A tyrosine on one helix of an acylphosphatase from Ignavibacteriales offered a broad aromatic face to a nanobody (VHH). Around it lay leucines and an isoleucine, mixed with charged lysines and glutamates.

Target sequence: MENGIKEGRIEIIIKGIVQGVGFRYYILRKANNLKLNGFVRNLDNGDVQIVAEGEKYLLDELINYAKVGPISSSIKSCSVVLSEFKNEFKNFEVRF

Starting nanobody: EVQLVESGGGLVQAGGSLRLSCVASGIRLSEGPTAWYRQPPGNERDWVATITKDRTLYADSVKGRFTVSRDNAKNTLYLQMNSLEPEDTATYYCWDHESRIWGQGTLVTVSS

This is the structural model for those sequences.
Amino acid sequence: MENGIKEGRIEIIIKGIVQGVGFRYYILRKANNLKLNGFVRNLDNGDVQIVAEGEKYLLDELINYAKVGPISSSIKSCSVVLSEFKNEFKNFEVRF
Amino acid sequence: EVQLVESGGGLVQAGGSLRLSCVASGIRLSEGPTAWYRQPPGNERDWVATITKDRTLYADSVKGRFTVSRDNAKNTLYLQMNSLEPEDTATYYCWDHESRIWGQGTLVTVSS
């Protein structure tokens, strides 16, 4: 890491009509354009989970995308937890 | 070899304008986020503005005054700085996220 670079980690839990609507691939594309690392997956309870690491202002942009979602989705809530950067991930992937 | 070379800094009166350039070689800036940072005298380096494939992003302190842009044909990142204030005095650096390389910086001094 370089002087002035501020990195972090987020977990986002998205509730609503968010599975089977292209949400994971929408997030994958956005995260790749932002060069963020982490994953997105469907949870058994119907929610979508995103875990991402990178520069804080780019993580904020990913949060903004997650709150919008793809056109087919209907979001009831979007919960965000911030934590310290761990450098856990080498890419961004869809997990199953 | 990847290089980023900033230029366009100088001395300017408060309220004035400057345009900074960052010419890249060895990489294509259009492939990922590229950013301007600045380091005021005696302070740490702070984020100013970033351009991504989708949009431009700005620190609150420069919104409405600064504009980041990119010329893909010239492989050059720009920062148009308007309505400059003495607090904008800093060395301005170009940062490429993909290559994780800084430029050497260009000094901007804003006098009142």

The structures here were modelled rather than measured, so every effect on binding is a prediction. Positions run sequentially along each chain, without antibody numbering. Each candidate was built on the best design so far, called the template.

At the start, the nanobody's framework residues Y37, W95's neighbor W102 and R45 met the target's N-terminal loop, while its W47 rested on that tyrosine, target Y57.

## Candidate 1: position 55

R to F at position 55, in CDR2, shifted predicted binding sharply for the worse. The arginine had formed a salt bridge with target E61 and a hydrogen bond with target Y65. Phenylalanine can make neither, and no reliable pose emerged, suggesting that the starting design relied on this residue.

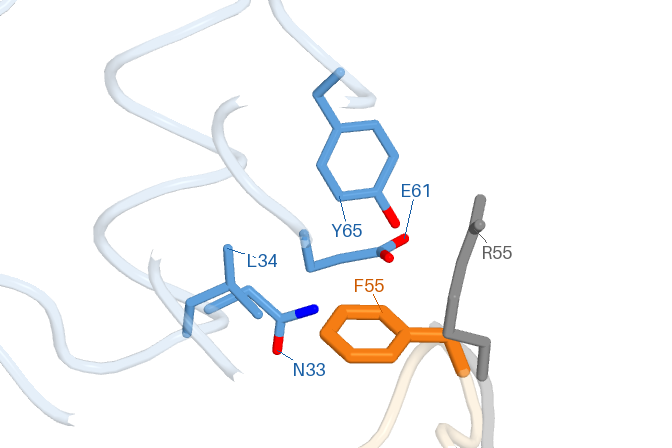
R to F at position 55 near target N33, L34, E61 and Y65, with the old side chain gray, the new one orange and target residues blue. In every panel, a dashed line is a polar contact in that particular model; the text goes by what most predictions agree on, which may be fewer bonds.

## Candidate 2: position 57

Following L to F at position 57, also in CDR2, the nanobody was predicted to bind much more weakly. The leucine had rested on target Y57 and E61, whereas the ring traded Y57 for L34. Binder R55 lost its packing too, so the extra bulk probably disturbed the loop's fit.

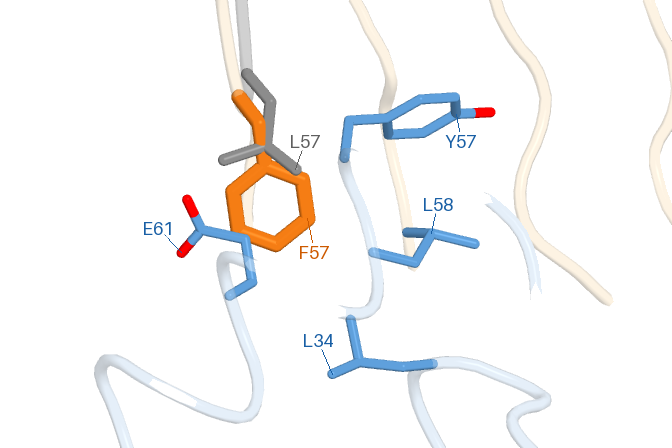
L to F at position 57, with target L34, Y57, L58 and E61.

## Candidate 3: positions 55 and 98

Carrying R to H at position 55 and E to N at position 98, in CDR3, the modelled complex appeared less stable than the template. Histidine hydrogen-bonded to target E61 and Y65 but lacked arginine's salt bridge. Asparagine hardly reached target K35, the glutamate's former partner. Either lost charge pair could have mattered.

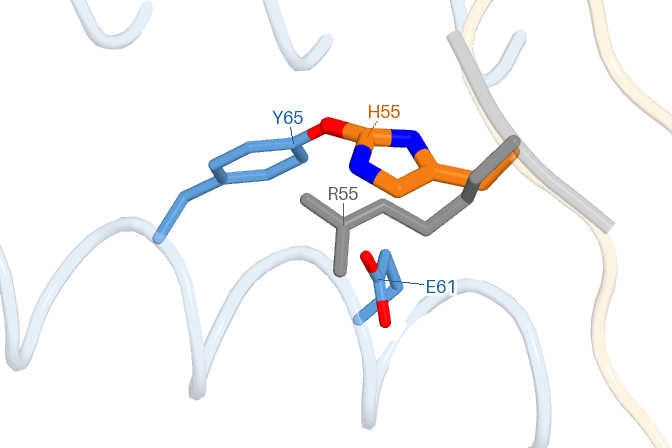
R to H at position 55, with target E61 and Y65.

## Candidate 4: positions 31 and 95

E to W at position 31, in CDR1, and W to L at position 95, in CDR3, moved predicted binding far in the unfavorable direction. The glutamate had only grazed target K35, while the tryptophan had covered target I5. Shrinking that hydrophobic cover is a plausible cause, but the pose was too uncertain to tell.

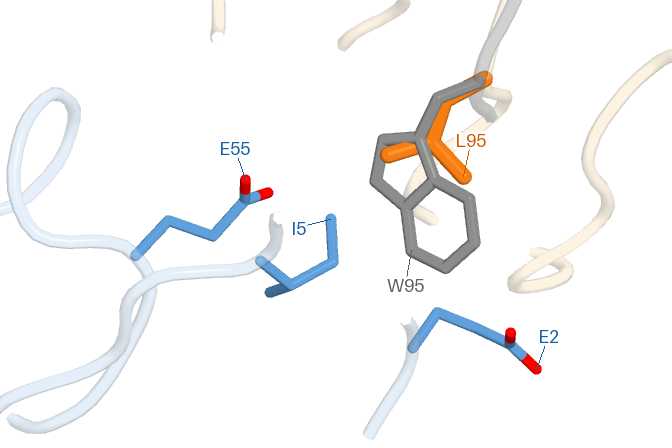
W to L at position 95, overlaid on the template's pose, with target E2, I5 and E55.

## Candidate 5: positions 33 and 98

After P to F at position 33, in CDR1, and E to D at position 98, the nanobody was expected to bind more strongly. Phenylalanine kept proline's contacts with target L34 and K35 and also reached L58, a natural partner for a nonpolar ring. Aspartate preserved the salt bridge to K35.

Elsewhere, binder D46 paired with target K6, binder D54 lost its bridge to target K30, and binder R55 lost its packing. Neither swap could take sole credit, and both entered the template.

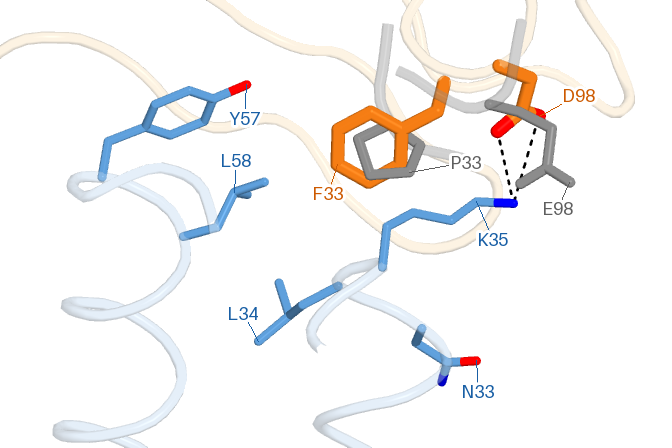
P to F at position 33 and E to D at position 98, with target L34, K35 and L58.

## Candidate 6: positions 57 and 100

With L to N at position 57 and R to N at position 100, in CDR3, the computed complex looked far less stable. The swaps removed a leucine lying against target Y57 and an arginine paired with target E2. No dependable pose remained to show which loss counted more.

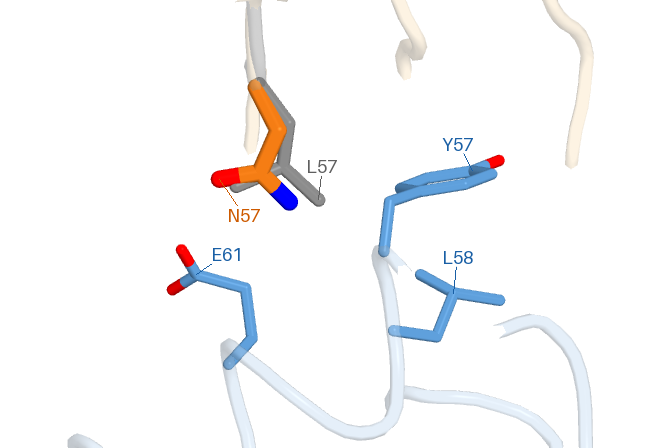
L to N at position 57, overlaid on the template's pose, with target Y57, L58 and E61.

## Candidate 7: position 97

H to K at position 97, in CDR3, shifted predicted binding favorably. Like histidine, lysine lay against target K35, but it added a salt bridge to E55 on a target strand. That charge pair seemed to outweigh the loss of the one between binder R100 and target E2. The template now carried K97.

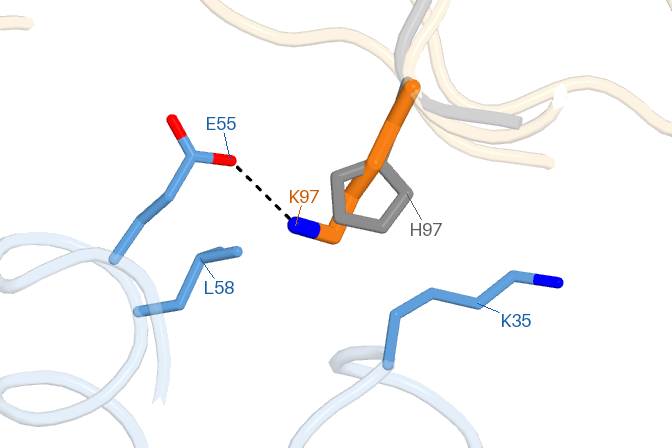
H to K at position 97, with target K35, E55 and L58.

## Candidate 8: positions 31 and 97

Following E to T at position 31 and K to R at position 97, predicted binding was much weaker. The glutamate had held no lasting contact, which casts suspicion on the arginine: its broader tip may not fit where lysine met target K35 and E55. With paired swaps and an unresolved pose, that remained a guess.

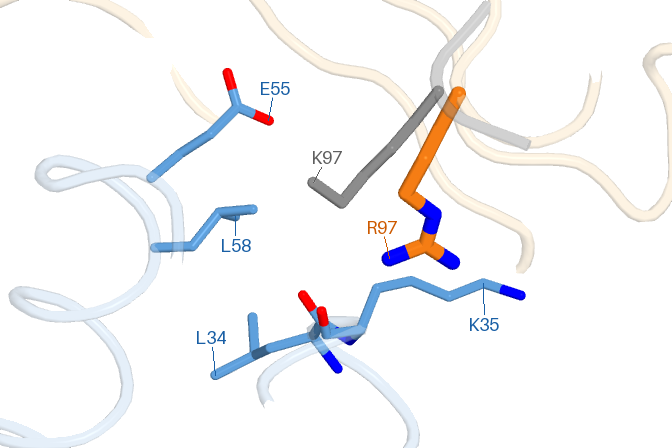
K to R at position 97, overlaid on the template's pose, with target K35 and E55.

## Candidate 9: position 98

Carrying D to N at position 98, the complex was predicted to be less stable. Asparagine is about the size of aspartate but neutral, and the salt bridge with target K35 faded to a glancing touch. This pointed to the negative charge as the useful feature.

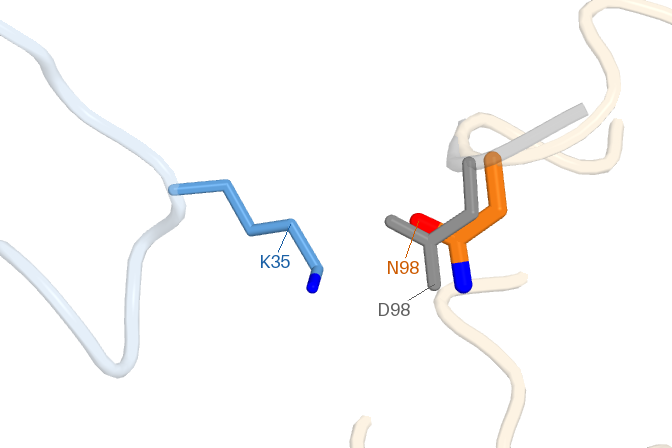
D to N at position 98, with target K35.

## Candidate 10: position 55

R to F at position 55, placed in the current template, changed predicted binding for the better. The side chain gave up its polar links to target E61 and Y65 and settled against target L34. This swap joined the template.

The same swap had fared very badly in candidate 1, before the nanobody had F33, K97 and D98. Perhaps those residues held the pose well enough to spare the arginine, letting a second ring share target L34 with binder F33.

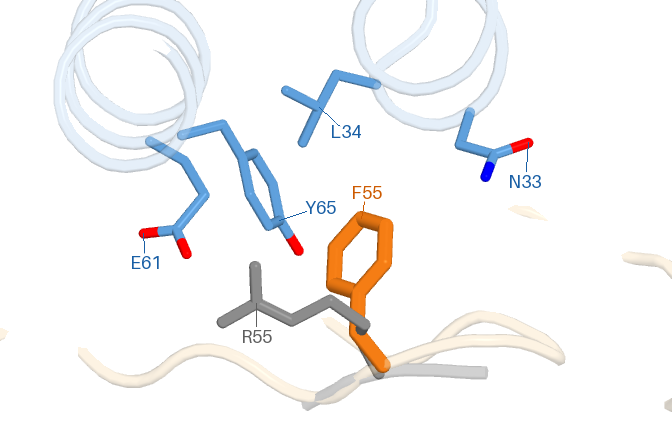
R to F at position 55, with target N33, L34, E61 and Y65.

## Candidate 11: positions 57 and 98

After L to N at position 57 and D to E at position 98, the nanobody was expected to bind far more weakly, and its placement became uncertain. Glutamate had paired with target K35 in the starting design, so losing leucine's nonpolar contact with target Y57 seemed the likelier cause.

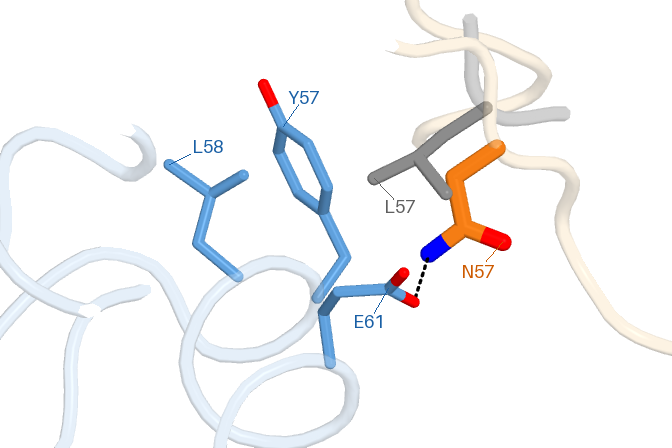
L to N at position 57, with target Y57, L58 and E61.

## Candidate 12: position 33

With F to V at position 33, the modelled complex appeared less stable. Valine still touched target L34 and K35 but fell short of L58. Binder Y37 also lost its hydrogen bond to target E55, and new bonds from CDR2 to target N33 apparently did not compensate.

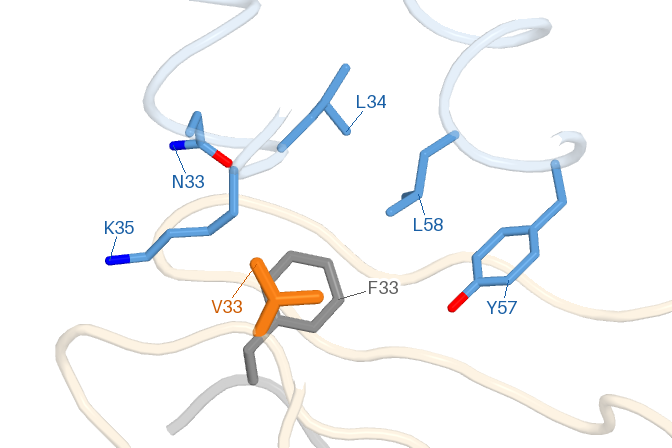
F to V at position 33, with target N33, L34, K35 and L58.

## Candidate 13: position 33

F to W at position 33 shifted predicted binding unfavorably. Tryptophan met the same target residues as phenylalanine, L34, K35 and L58, so the contacts did not explain the drop. The larger ring may simply have fitted less comfortably.

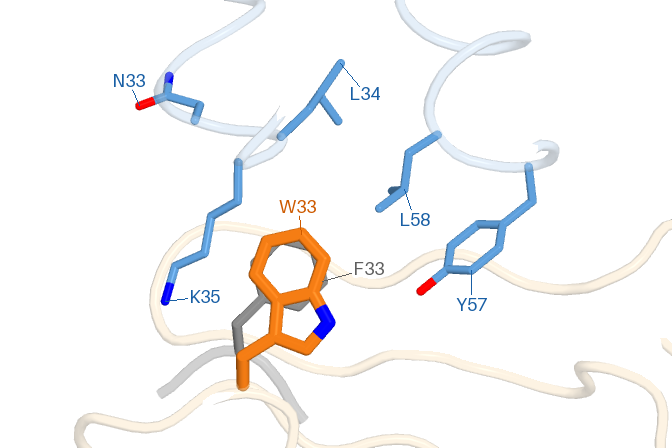
F to W at position 33, with target L34, K35 and L58.

## Candidate 14: position 50

Following T to M at position 50, in CDR2, computed binding was much weaker. Methionine stayed against target Y57 without threonine's hydrogen bond, and binder L57 lost its own contact with that tyrosine. The long side chain may have crowded its neighbor out.

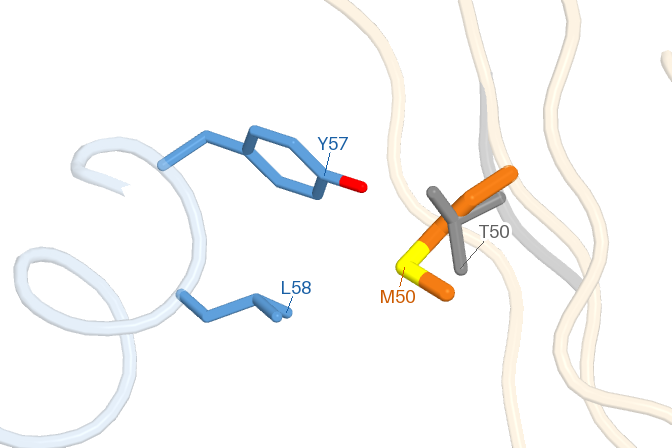
T to M at position 50, with target Y57 and L58.

## Candidate 15: position 57

Carrying L to F at position 57, the predicted complex looked far less stable. The ring touched target L34, L58 and E61 but, as in candidate 2, left Y57. Extra hydrophobic neighbors seemed a poor substitute for that tyrosine.

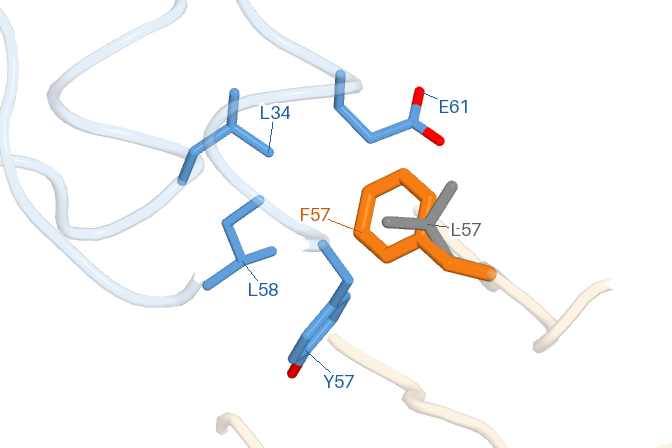
L to F at position 57, with target L34, Y57, L58 and E61.

## Candidate 16: positions 97 and 98

K to L at position 97 and D to E at position 98 made predicted binding much worse, leaving no trustworthy pose. Leucine could not replace lysine's salt bridge to target E55, while glutamate lengthened the acid facing target K35. The lost charge was the more obvious suspect, though it was not tested alone.

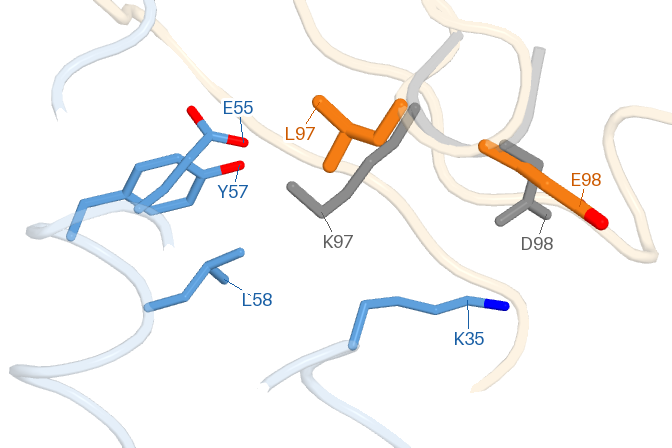
K to L at position 97 and D to E at position 98, overlaid on the template's pose, with target K35 and E55.

## Candidate 17: position 33

After F to Y at position 33, the nanobody was expected to bind much more weakly. Tyrosine kept the contacts with target K35 and L58, but hydrogen-bonded to the backbone of L34 instead of packing on that leucine. A hydroxyl is costly to bury, and the new bond may not have repaid that cost.

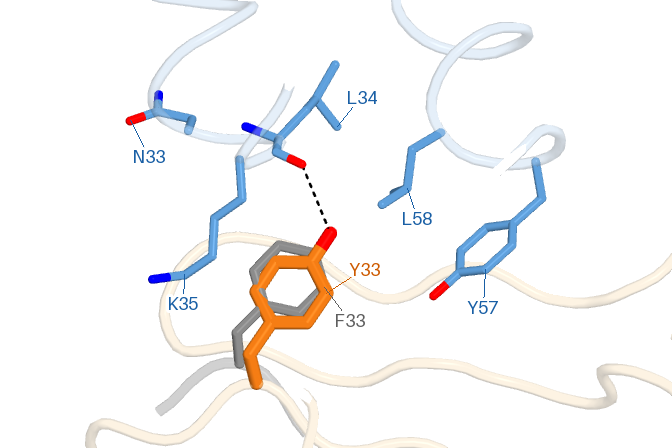
F to Y at position 33, with target L34, K35 and L58.

## Candidate 18: position 50

With T to L at position 50, the modelled complex appeared about as stable as the template, which kept its threonine. Leucine lay against target Y57 with no hydrogen bond, while binder E44 gained a salt bridge to target K6. Unlike methionine, it left binder L57 on the tyrosine, suggesting that this packing mattered more than threonine's bond.

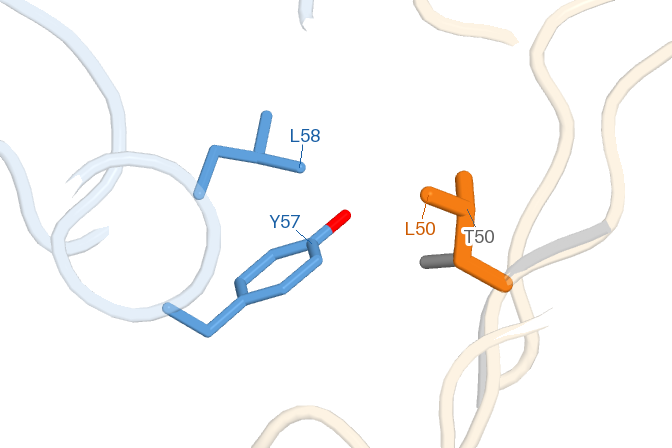
T to L at position 50, with target Y57 and L58.

## Candidate 19: position 57

L to N at position 57, this time alone, shifted predicted binding steeply for the worse. Asparagine hydrogen-bonded to target E61 but lost leucine's packing on both E61 and Y57. This swap could therefore have been enough to explain candidates 6 and 11.

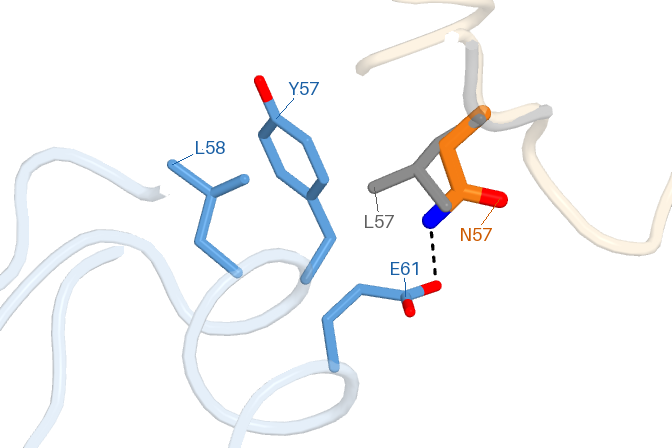
L to N at position 57, with target Y57, L58 and E61.

## What this target wants

The best design was candidate 10, with a well-defined modelled interface and far better predicted binding than the start. It carried P to F at position 33, R to F at position 55, H to K at position 97 and E to D at position 98.

Final nanobody: EVQLVESGGGLVQAGGSLRLSCVASGIRLSEGFTAWYRQPPGNERDWVATITKDFTLYADSVKGRFTVSRDNAKNTLYLQMNSLEPEDTATYYCWDKDSRIWGQGTLVTVSS

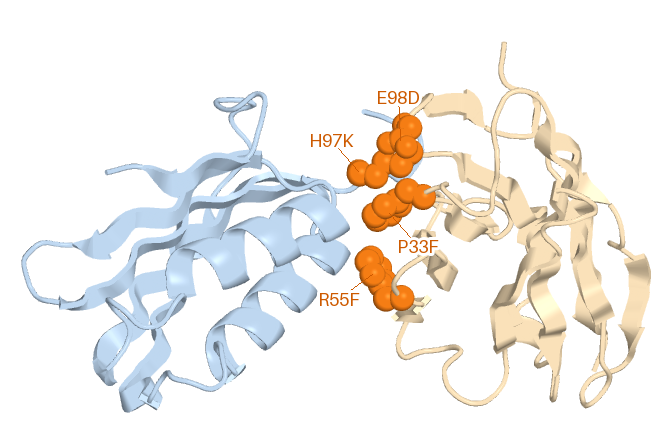
The final complex, with the target pale blue, the nanobody pale orange and side chains that differ from the start as orange spheres.

The predictions favored well-fitted nonpolar side chains against the target's helices. Binder position 33 did best with phenylalanine spanning target L34, K35 and L58, ahead of valine, tryptophan and especially tyrosine. Position 57 needed leucine on target Y57, beside binder W47 and either threonine or leucine at position 50. Phenylalanine at position 55 helped only once the other swaps were in place.

In CDR3, they favored complementary charges: lysine at position 97 for target E55, and an acid at position 98 for target K35. Binder Y37, W95 and W102 covered target I5 in the final model, though none was tested alone.

The changes to avoid, on these predictions, were neutralizing position 98, trading nonpolar packing for a hydrogen bond at position 33 or 57, and adding bulk that pulled position 57 away from target Y57.